Student: The target is an archaeal toxin of the type II toxin-antitoxin PemK/MazF family, and the binder is an antibody Fv.

Target sequence: MIIMSKPKFVEGDIVYCHLPKKEKAEFMENKLSLLLIKRSYGNFNVCRITKKLWKGVLTFKITNEDLEEGKLKAIPSYVVLEDIFTVNERRFSKRKKGKLKENVLDKIKEEIRKSIV

Starting binder: VH: QVQLVQSGAEVKKPGASVKVSCKASGYSFSSDEYHWVRQAPGQGLEWIGKIDLEDGDKHFNQKFEDRATLTVDRSTSTVYMELSSLRSEDTAVYYCAKEYEDALKYWGQGTTVTVSS VL: DIQMTQSPSSLSASVGDRVTITCRTSGNVDDDLAWYQQKPGKAPKLLIYNADDLADAVPSRFSGSGSGTDYTLTISSLQPEDFATYYCQHSYDDPWTFGGGTKVEIK

Modelled complex:
Amino acid sequence: MIIMSKPKFVEGDIVYCHLPKKEKAEFMENKLSLLLIKRSYGNFNVCRITKKLWKGVLTFKITNEDLEEGKLKAIPSYVVLEDIFTVNERRFSKRKKGKLKENVLDKIKEEIRKSIV
Amino acid sequence: QVQLVQSGAEVKKPGASVKVSCKASGYSFSSDEYHWVRQAPGQGLEWIGKIDLEDGDKHFNQKFEDRATLTVDRSTSTVYMELSSLRSEDTAVYYCAKEYEDALKYWGQGTTVTVSS
Amino acid sequence: DIQMTQSPSSLSASVGDRVTITCRTSGNVDDDLAWYQQKPGKAPKLLIYNADDLADAVPSRFSGSGSGTDYTLTISSLQPEDFATYYCQHSYDDPWTFGGGTKVEIK
């Protein structure tokens, strides 16, 4: 019996997924990603999460204090705001690895908004 | 499909070093974590350490930290594990494995290293 | 370091038996726990990850359960090809550690 009638994935969830490389029909496999915005037909806008701070790349620093659920293995971690992907939820890992607190997600969305003229 | 092919069996004397290679075939070499695990005859599995190919970060079991070296040759998609100052108790099968969703999903065939005088 | 206590260390069972193997961790691993099967002369094979997620192409008679510090691998109806050694392993933090193994033998 399947009792789960709630959405399986929501904004702020952290999952593994494959992220496309635009110049080739290739993927970056198994990348930790933040579900930023829910779109139509089970699609999400997602940002990659990395453990390294790259010079000149717009990022948002997160730690385990920013999570409502789960745990980051690298502390701190960085949400990469410059690259936003559209990924269908069928391509997410079966199990989410965490979830950001709502206020932290809102701050991330605001940082992205500020970067657009 | 990911495949991990390891170098052949090695016989070494105490005090020598051994370098085991693990060649990855398939698309996803550039940003994954590769692990090394060993198994002495009749014994269980022992984690040696890992290397993150995106940034070169390495983490070791404290037992091996002074003797183990992990390197990568990106041009050949090959990860190397070198163990120095060998002793008879280092006789084991050495495996490389590729991480997927916080588990070791892909394994090399193993490399037998025998240390005897 | 998180220690993994696996029990039993060995068992004898018949085809068709229900087999239960337990893994107790010295600290919470938050379901970052995997189970592997290993046959002699072969590399380990991933069976279960995230405590209860079945790996690709693994028969449904295998299941994982548990949380926190107590985890279980269950084989609902043992088959001839299931006689092997089974290991639990946590990936919660470094170092990753394995349980001592459970050898499942034909009775």

Where is the site?

Tutor: It spans strand residues Tyr16, Lys31, Arg48 and Lys97, and loops including Phe27 to Asn30, Lys51, Lys52, Lys71, Lys73 and Ser93 to Arg95. Binder residues take H: or L: for heavy or light chain, numbered sequentially along each; target residues have no prefix. All structures and binding effects here are computed, not measured.

Student: Each step edits the best design so far, the parent sequence. What is expected from glutamate in place of L:Asp53, in CDR-L2?

Tutor: Binding is likely comparable, so the parent sequence stays. The longer acid still lies against Lys94 and adds a hydrogen bond to the Arg95 backbone, but H:Asp55 and H:Asp57 lose their salt bridges to Lys51, perhaps cancelling the gain.

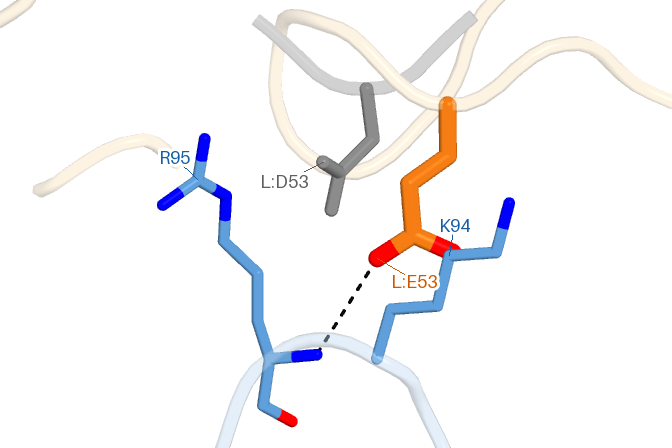
Glutamate in place of L:Asp53 beside Lys94 and Arg95, with the old side chain gray, the new one orange and target residues blue. Each close-up shows one of several predicted models, with close polar atoms joined by dashes; the text counts only contacts that most of the models share.

Student: Does alanine in place of L:Tyr92, in CDR-L3, make a tighter or looser binder?

Tutor: Tighter, by prediction, and the edit is kept. Tyrosine rests on Lys71 and makes a backbone hydrogen bond with it, whereas alanine only grazes Lys73. The lost contacts don't explain the gain.

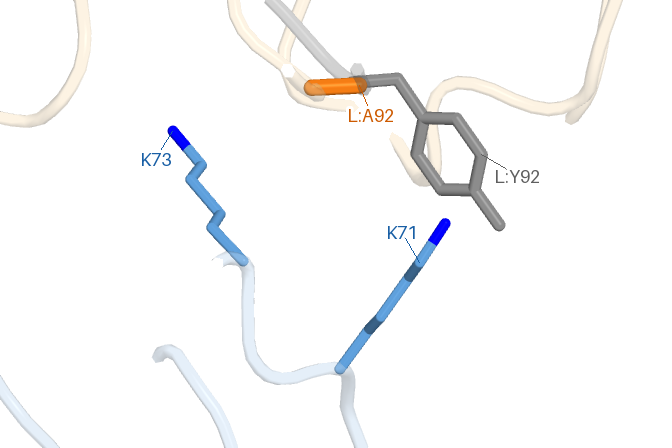
Alanine in place of L:Tyr92, with Lys71 and Lys73.

Student: Take serine in place of H:Asp52 and methionine in place of H:Glu54 in CDR-H2, isoleucine in place of H:Tyr100 in CDR-H3, and serine in place of L:Asp53. Better, worse or the same?

Tutor: Far worse in the prediction, with no reliable placement on the target. In the parent sequence, H:Asp52 pairs with Lys51, H:Glu54 with Lys31 and Arg48, and L:Asp53 with Arg95, while H:Tyr100 meets Asn30. Removing so much complementary charge plausibly hurts, though no edit is isolated.

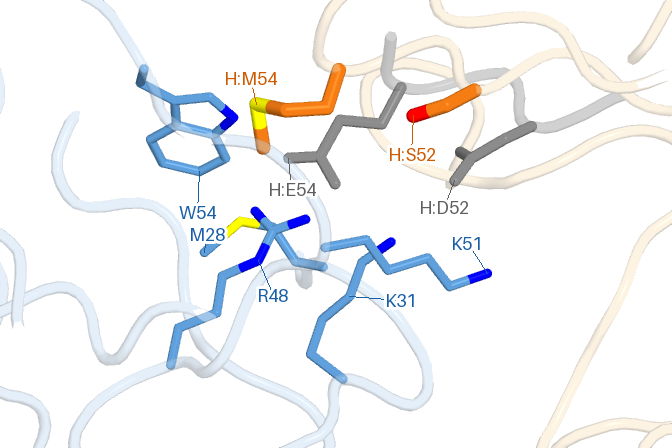
Methionine in place of H:Glu54 and serine in place of H:Asp52, near Lys31, Arg48 and Lys51.

Student: Classify the effect of threonine in place of H:Ser30 and valine in place of H:Ser31 in CDR-H1, aspartate in place of L:Asn50 in CDR-L2, and glycine in place of L:Ser91 in CDR-L3.

Tutor: Predicted binding is greatly decreased, and the complex is unresolved. The original residues all form hydrogen bonds: H:Ser30 with Lys21, H:Ser31 with Lys31, L:Asn50 with Arg95 and Lys97, and L:Ser91 with Lys73. Several involve backbone, so altered loop shapes may be responsible, but the blame can't be divided.

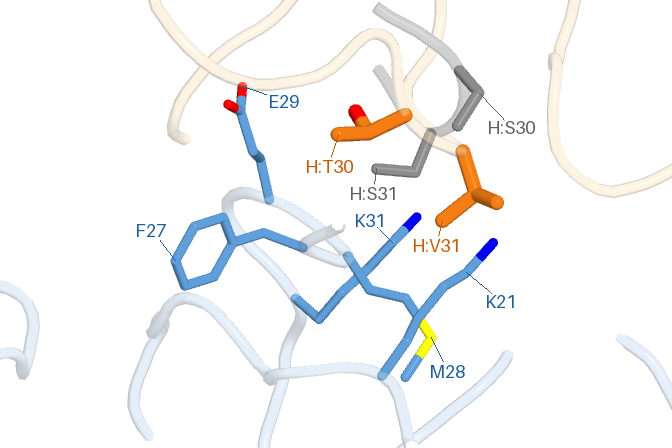
Valine in place of H:Ser31 and threonine in place of H:Ser30, near Lys21, Glu29 and Lys31.

Student: What verdict would you give methionine in place of H:Asp57, in CDR-H2?

Tutor: Unfavourable; modelled binding drops sharply. Aspartate forms salt bridges with Lys51 and Lys52, while uncharged methionine finds no lasting contact. H:Asp52 settles against Lys51, evidently without compensating. These lysines appear to need an acid here.

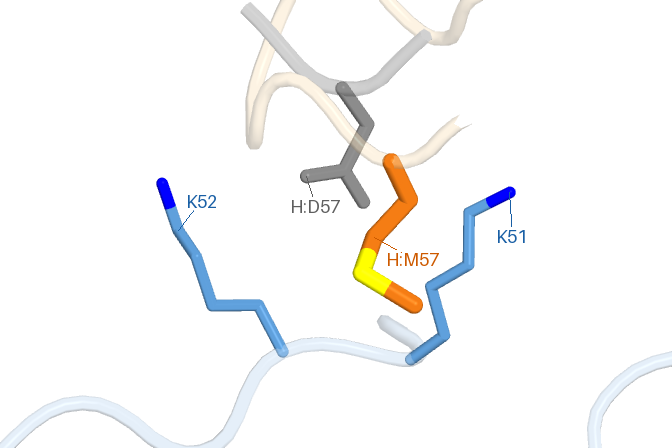
Methionine in place of H:Asp57, with Lys51 and Lys52.

Student: Now arginine in place of H:Tyr27 and aspartate in place of H:Ser31 in CDR-H1, asparagine in place of H:Tyr100, and phenylalanine in place of L:Asp32 in CDR-L1. Do they strengthen binding?

Tutor: Yes, they are predicted to, and all enter the parent sequence. H:Asp31 keeps the backbone hydrogen bond with Lys31 and now nestles against it and Met28, putting an acid near a base. H:Arg27 brushes Glu29, as tyrosine does, and also Phe27. H:Asn100 retains the Asn30 contact. L:Phe32 trades salt bridges with Lys73 and Lys97 for packing on Lys73, whose hydrocarbon stem can suit a ring. The credit belongs to the group.

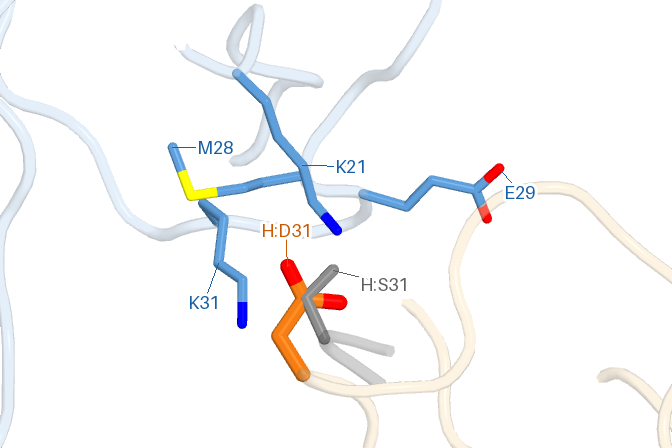
Aspartate in place of H:Ser31, among Lys21, Met28, Glu29 and Lys31.

Student: What is expected from aspartate in place of H:Gly56 and threonine in place of H:Lys58 in CDR-H2, with glycine in place of H:Asn100 and aspartate in place of L:Phe32?

Tutor: Binding is likely much impaired. Neither CDR-H2 position holds the target before or after, and glycine hardly reaches Asn30. L:Asp32 still meets Lys73 and regains the Lys97 salt bridge, but the binder shifts and H:Asp31 loses its packing on Met28 and Lys31. Adding or removing glycine may reshape the loops; extra negative charge is evidently no guarantee.

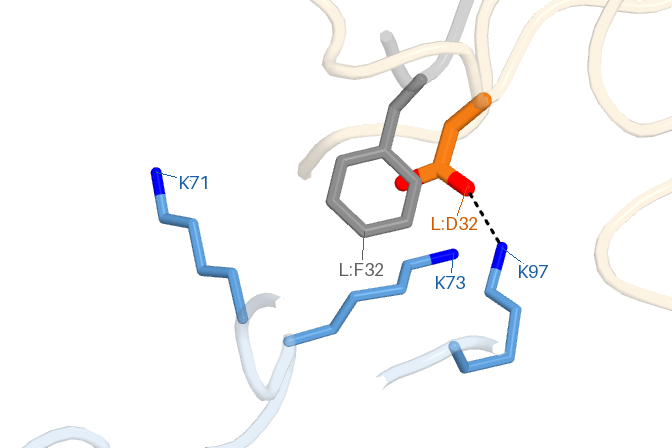
Aspartate in place of L:Phe32, with Lys71, Lys73 and Lys97.

Student: Is the variant with tyrosine in place of L:Asn50 tighter or looser?

Tutor: Neither; predicted affinity about matches the parent sequence, which stands. Hydrogen bonds to Arg95 and Lys97 give way to glancing contacts. Lys97 also loses H:Asp102 but pairs with H:Glu101 and L:Asp53, so neighbouring acids may cover the loss.

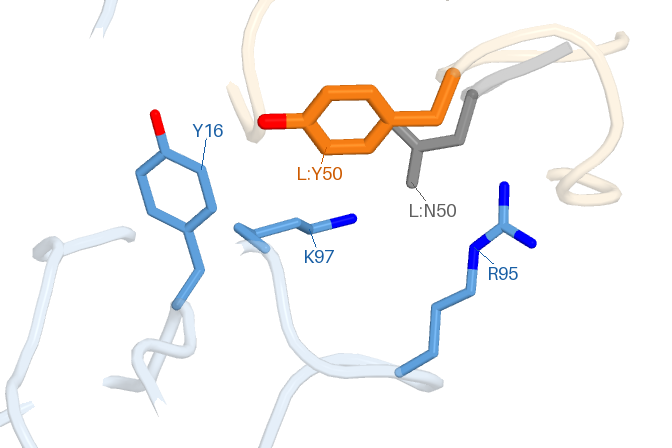
Tyrosine in place of L:Asn50, with Tyr16, Arg95 and Lys97.

Student: Is glutamine in place of H:Glu99, in CDR-H3, better, worse or the same?

Tutor: Better, as modelled, and it carries forward. Glutamate only skims Asn30 and Lys73, glutamine has no stable contact, and H:Glu101 leaves Ser93. No new contact accounts for this, though an acid without a firm partner may be costly to shield from water.

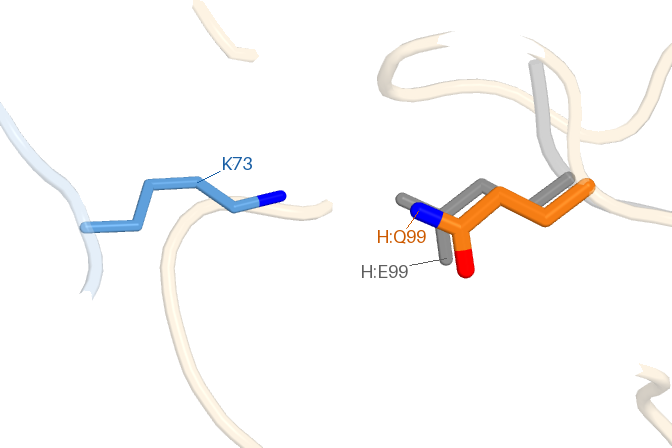
Glutamine in place of H:Glu99, with Lys73.

Student: Classify histidine in place of H:Phe29 and leucine in place of H:Asp31 in CDR-H1, serine in place of H:Asp102 in CDR-H3, and methionine in place of framework residue L:Tyr49.

Tutor: Computed binding is greatly decreased, with no trustworthy arrangement of the complex. In the parent sequence, H:Phe29 has no steady target contact, L:Tyr49 grazes Lys94, and H:Asp31 bonds to Lys31 through backbone. H:Asp102 engages Tyr16, Lys73 and Lys97, making its loss a suspect, though this step can't single it out.

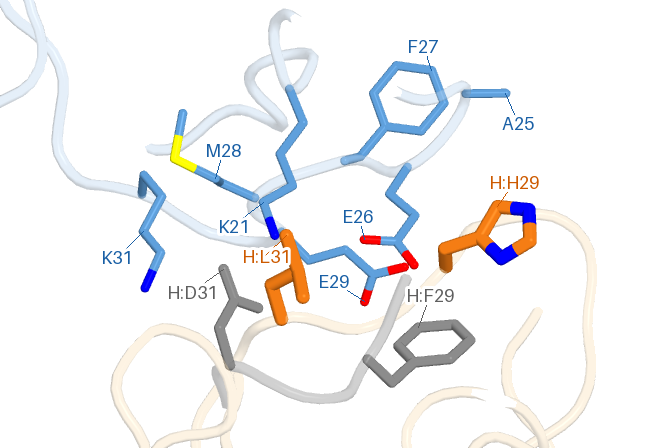
Leucine in place of H:Asp31 and histidine in place of H:Phe29, near Phe27, Met28, Glu29 and Lys31.

Student: What is the verdict on tyrosine in place of H:Asn100?

Tutor: Neutral; predicted binding is flat, and asparagine stays. Its hydrogen bond to Asn30 becomes a faint touch. Since restoring tyrosine costs so little, this position probably contributes little to the earlier group's gain.

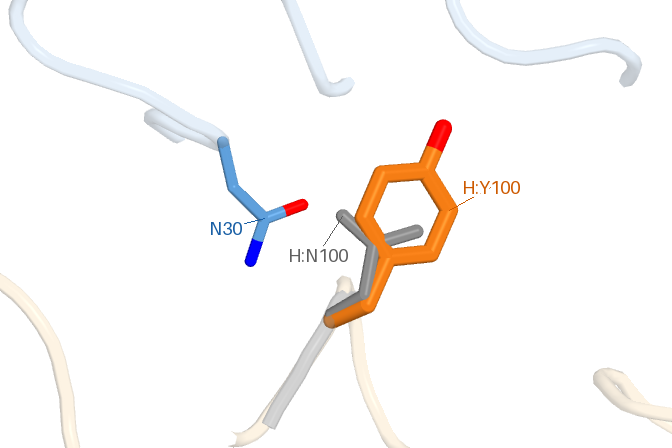
Tyrosine in place of H:Asn100, with Asn30.

Student: Does lysine in place of L:Ser91 strengthen binding?

Tutor: No, predicted binding gets far weaker, and no dependable binding position emerges. The serine makes a backbone hydrogen bond with Lys73. A long, positive side chain could crowd that spot and repel the target's lysine.

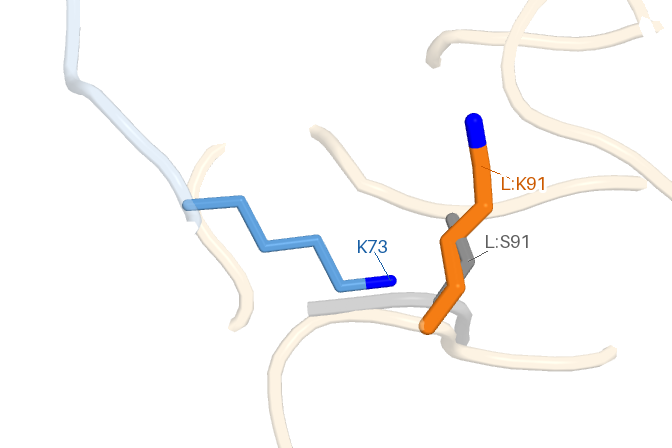
Lysine in place of L:Ser91, with Lys73.

Student: What is the expected outcome of asparagine in place of L:Asp53?

Tutor: Binding is likely much impaired. The neutral amide lies against Arg95 but cannot keep the salt bridge. L:Leu54 also loses its backbone hydrogen bond with Lys94, and H:Asp102 its packing on Tyr16, so the damage may extend beyond the missing charge.

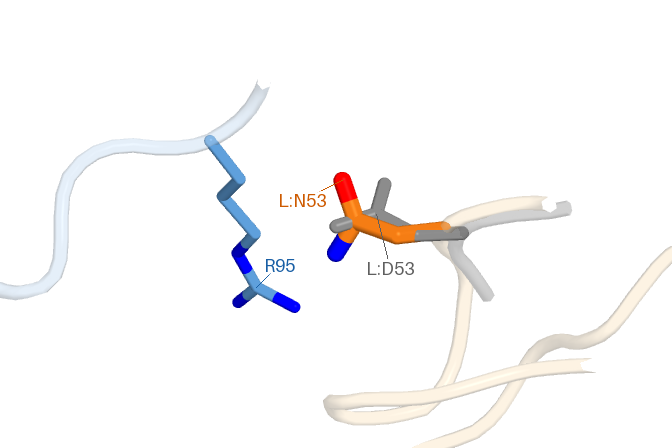
Asparagine in place of L:Asp53, with Arg95.

Student: Does asparagine in place of H:Asp102 give a tighter or looser binder?

Tutor: Far looser, by prediction, without a credible bound structure. Aspartate packs against and hydrogen-bonds to Tyr16 while forming salt bridges with Lys73 and Lys97. Asparagine is nearly the same size, which suggests that the carboxylate itself matters.

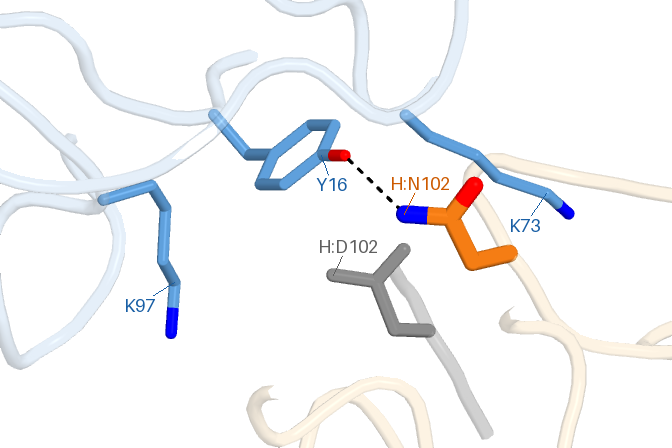
Asparagine in place of H:Asp102, with Tyr16, Lys73 and Lys97.

Student: Is threonine in place of L:Asp53 better, worse or the same?

Tutor: About the same in the prediction, so aspartate remains. The Arg95 salt bridge goes, but threonine leans on Lys94, and L:Asp56 gains a salt bridge to that lysine. Charge at this position therefore seems dispensable when other contacts compensate, and cannot alone explain the asparagine result.

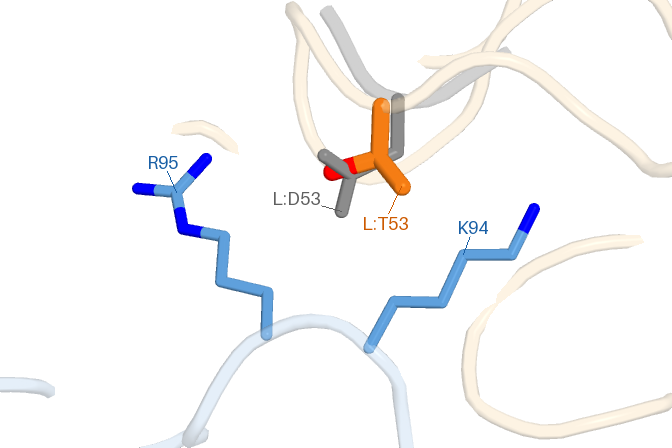
Threonine in place of L:Asp53, with Lys94 and Arg95.

Student: Classify the effect of threonine in place of H:Glu101, in CDR-H3.

Tutor: Predicted binding is decreased. Threonine keeps the Tyr16 contact and adds Asn30, and H:Asn100, H:Lys105 and H:Tyr106 form new bonds with Glu29. However, H:Asp102 no longer packs on Tyr16, and H:Glu54 loses its Lys31 salt bridge. The shorter, branched side chain may unsettle more valuable contacts than it creates.

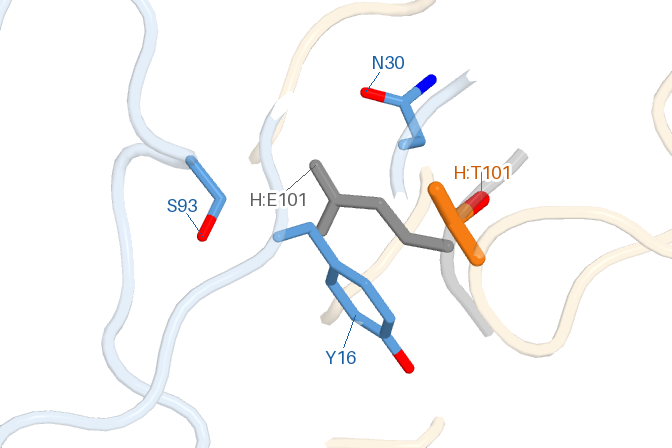
Threonine in place of H:Glu101, with Tyr16, Asn30 and Ser93.

Student: What verdict goes to tyrosine in place of H:Ser28 in CDR-H1, tryptophan in place of both H:Asp52 and H:Asp57, and tyrosine in place of L:Ser91?

Tutor: Unfavourable; computed binding falls steeply, and the binder can't be placed with confidence. The aspartates pair with Lys51 and Lys52 respectively, H:Ser28 skirts Phe27 and Glu29, and L:Ser91 bonds to Lys73. Large rings remove charge and may not fit, though their separate effects are unknown.

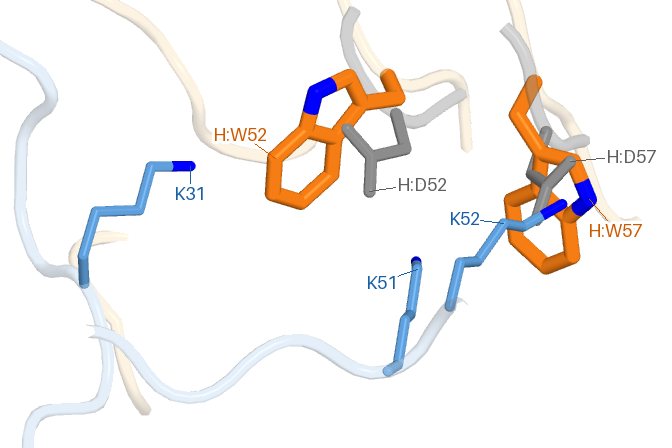
Tryptophan in place of H:Asp57 and H:Asp52, laid onto the earlier design's pose near Lys31, Lys51 and Lys52.

Student: Which design is best overall?

Tutor: The one carrying H:Arg27, H:Asp31, H:Gln99, H:Asn100, L:Phe32 and L:Ala92. It is predicted to bind far better than the start, with moderate confidence in its interface.

Final binder: VH: QVQLVQSGAEVKKPGASVKVSCKASGRSFSDDEYHWVRQAPGQGLEWIGKIDLEDGDKHFNQKFEDRATLTVDRSTSTVYMELSSLRSEDTAVYYCAKQNEDALKYWGQGTTVTVSS VL: DIQMTQSPSSLSASVGDRVTITCRTSGNVDDFLAWYQQKPGKAPKLLIYNADDLADAVPSRFSGSGSGTDYTLTISSLQPEDFATYYCQHSADDPWTFGGGTKVEIK

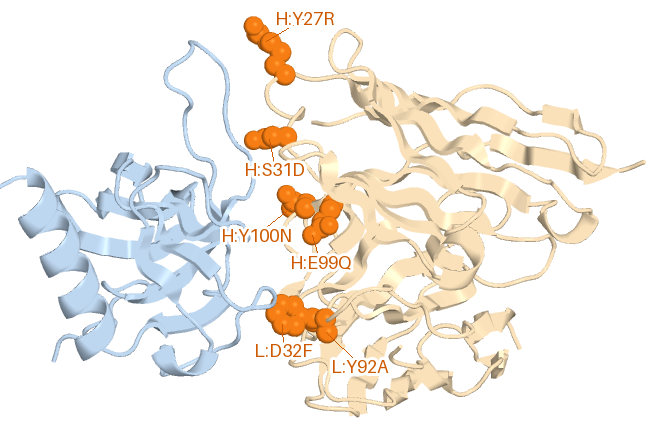
The whole final complex, with the target pale blue, the binder pale orange and side chains that differ from the start as orange spheres.

Student: What does this target want from a binder?

Tutor: The predictions favour well-placed acids against its basic surface. The clearest cases are H:Asp102, amid Tyr16, Lys73 and Lys97, and H:Asp57, by Lys52. H:Glu33 and H:Asp52 at Lys51, and H:Glu54 at Lys31 and Arg48, extend that pattern, though none is tested alone. Glutamate is preferred to threonine at H:101, against Tyr16.

Elsewhere, they favour a small residue at L:92, neutral glutamine at H:99, and keeping serine at L:91. H:100 accepts asparagine or tyrosine, as does L:50, and L:53 accepts an acid or threonine. They weigh against asparagine at L:53, lysine facing Lys73, and swapping the central acids for neutral or bulky side chains.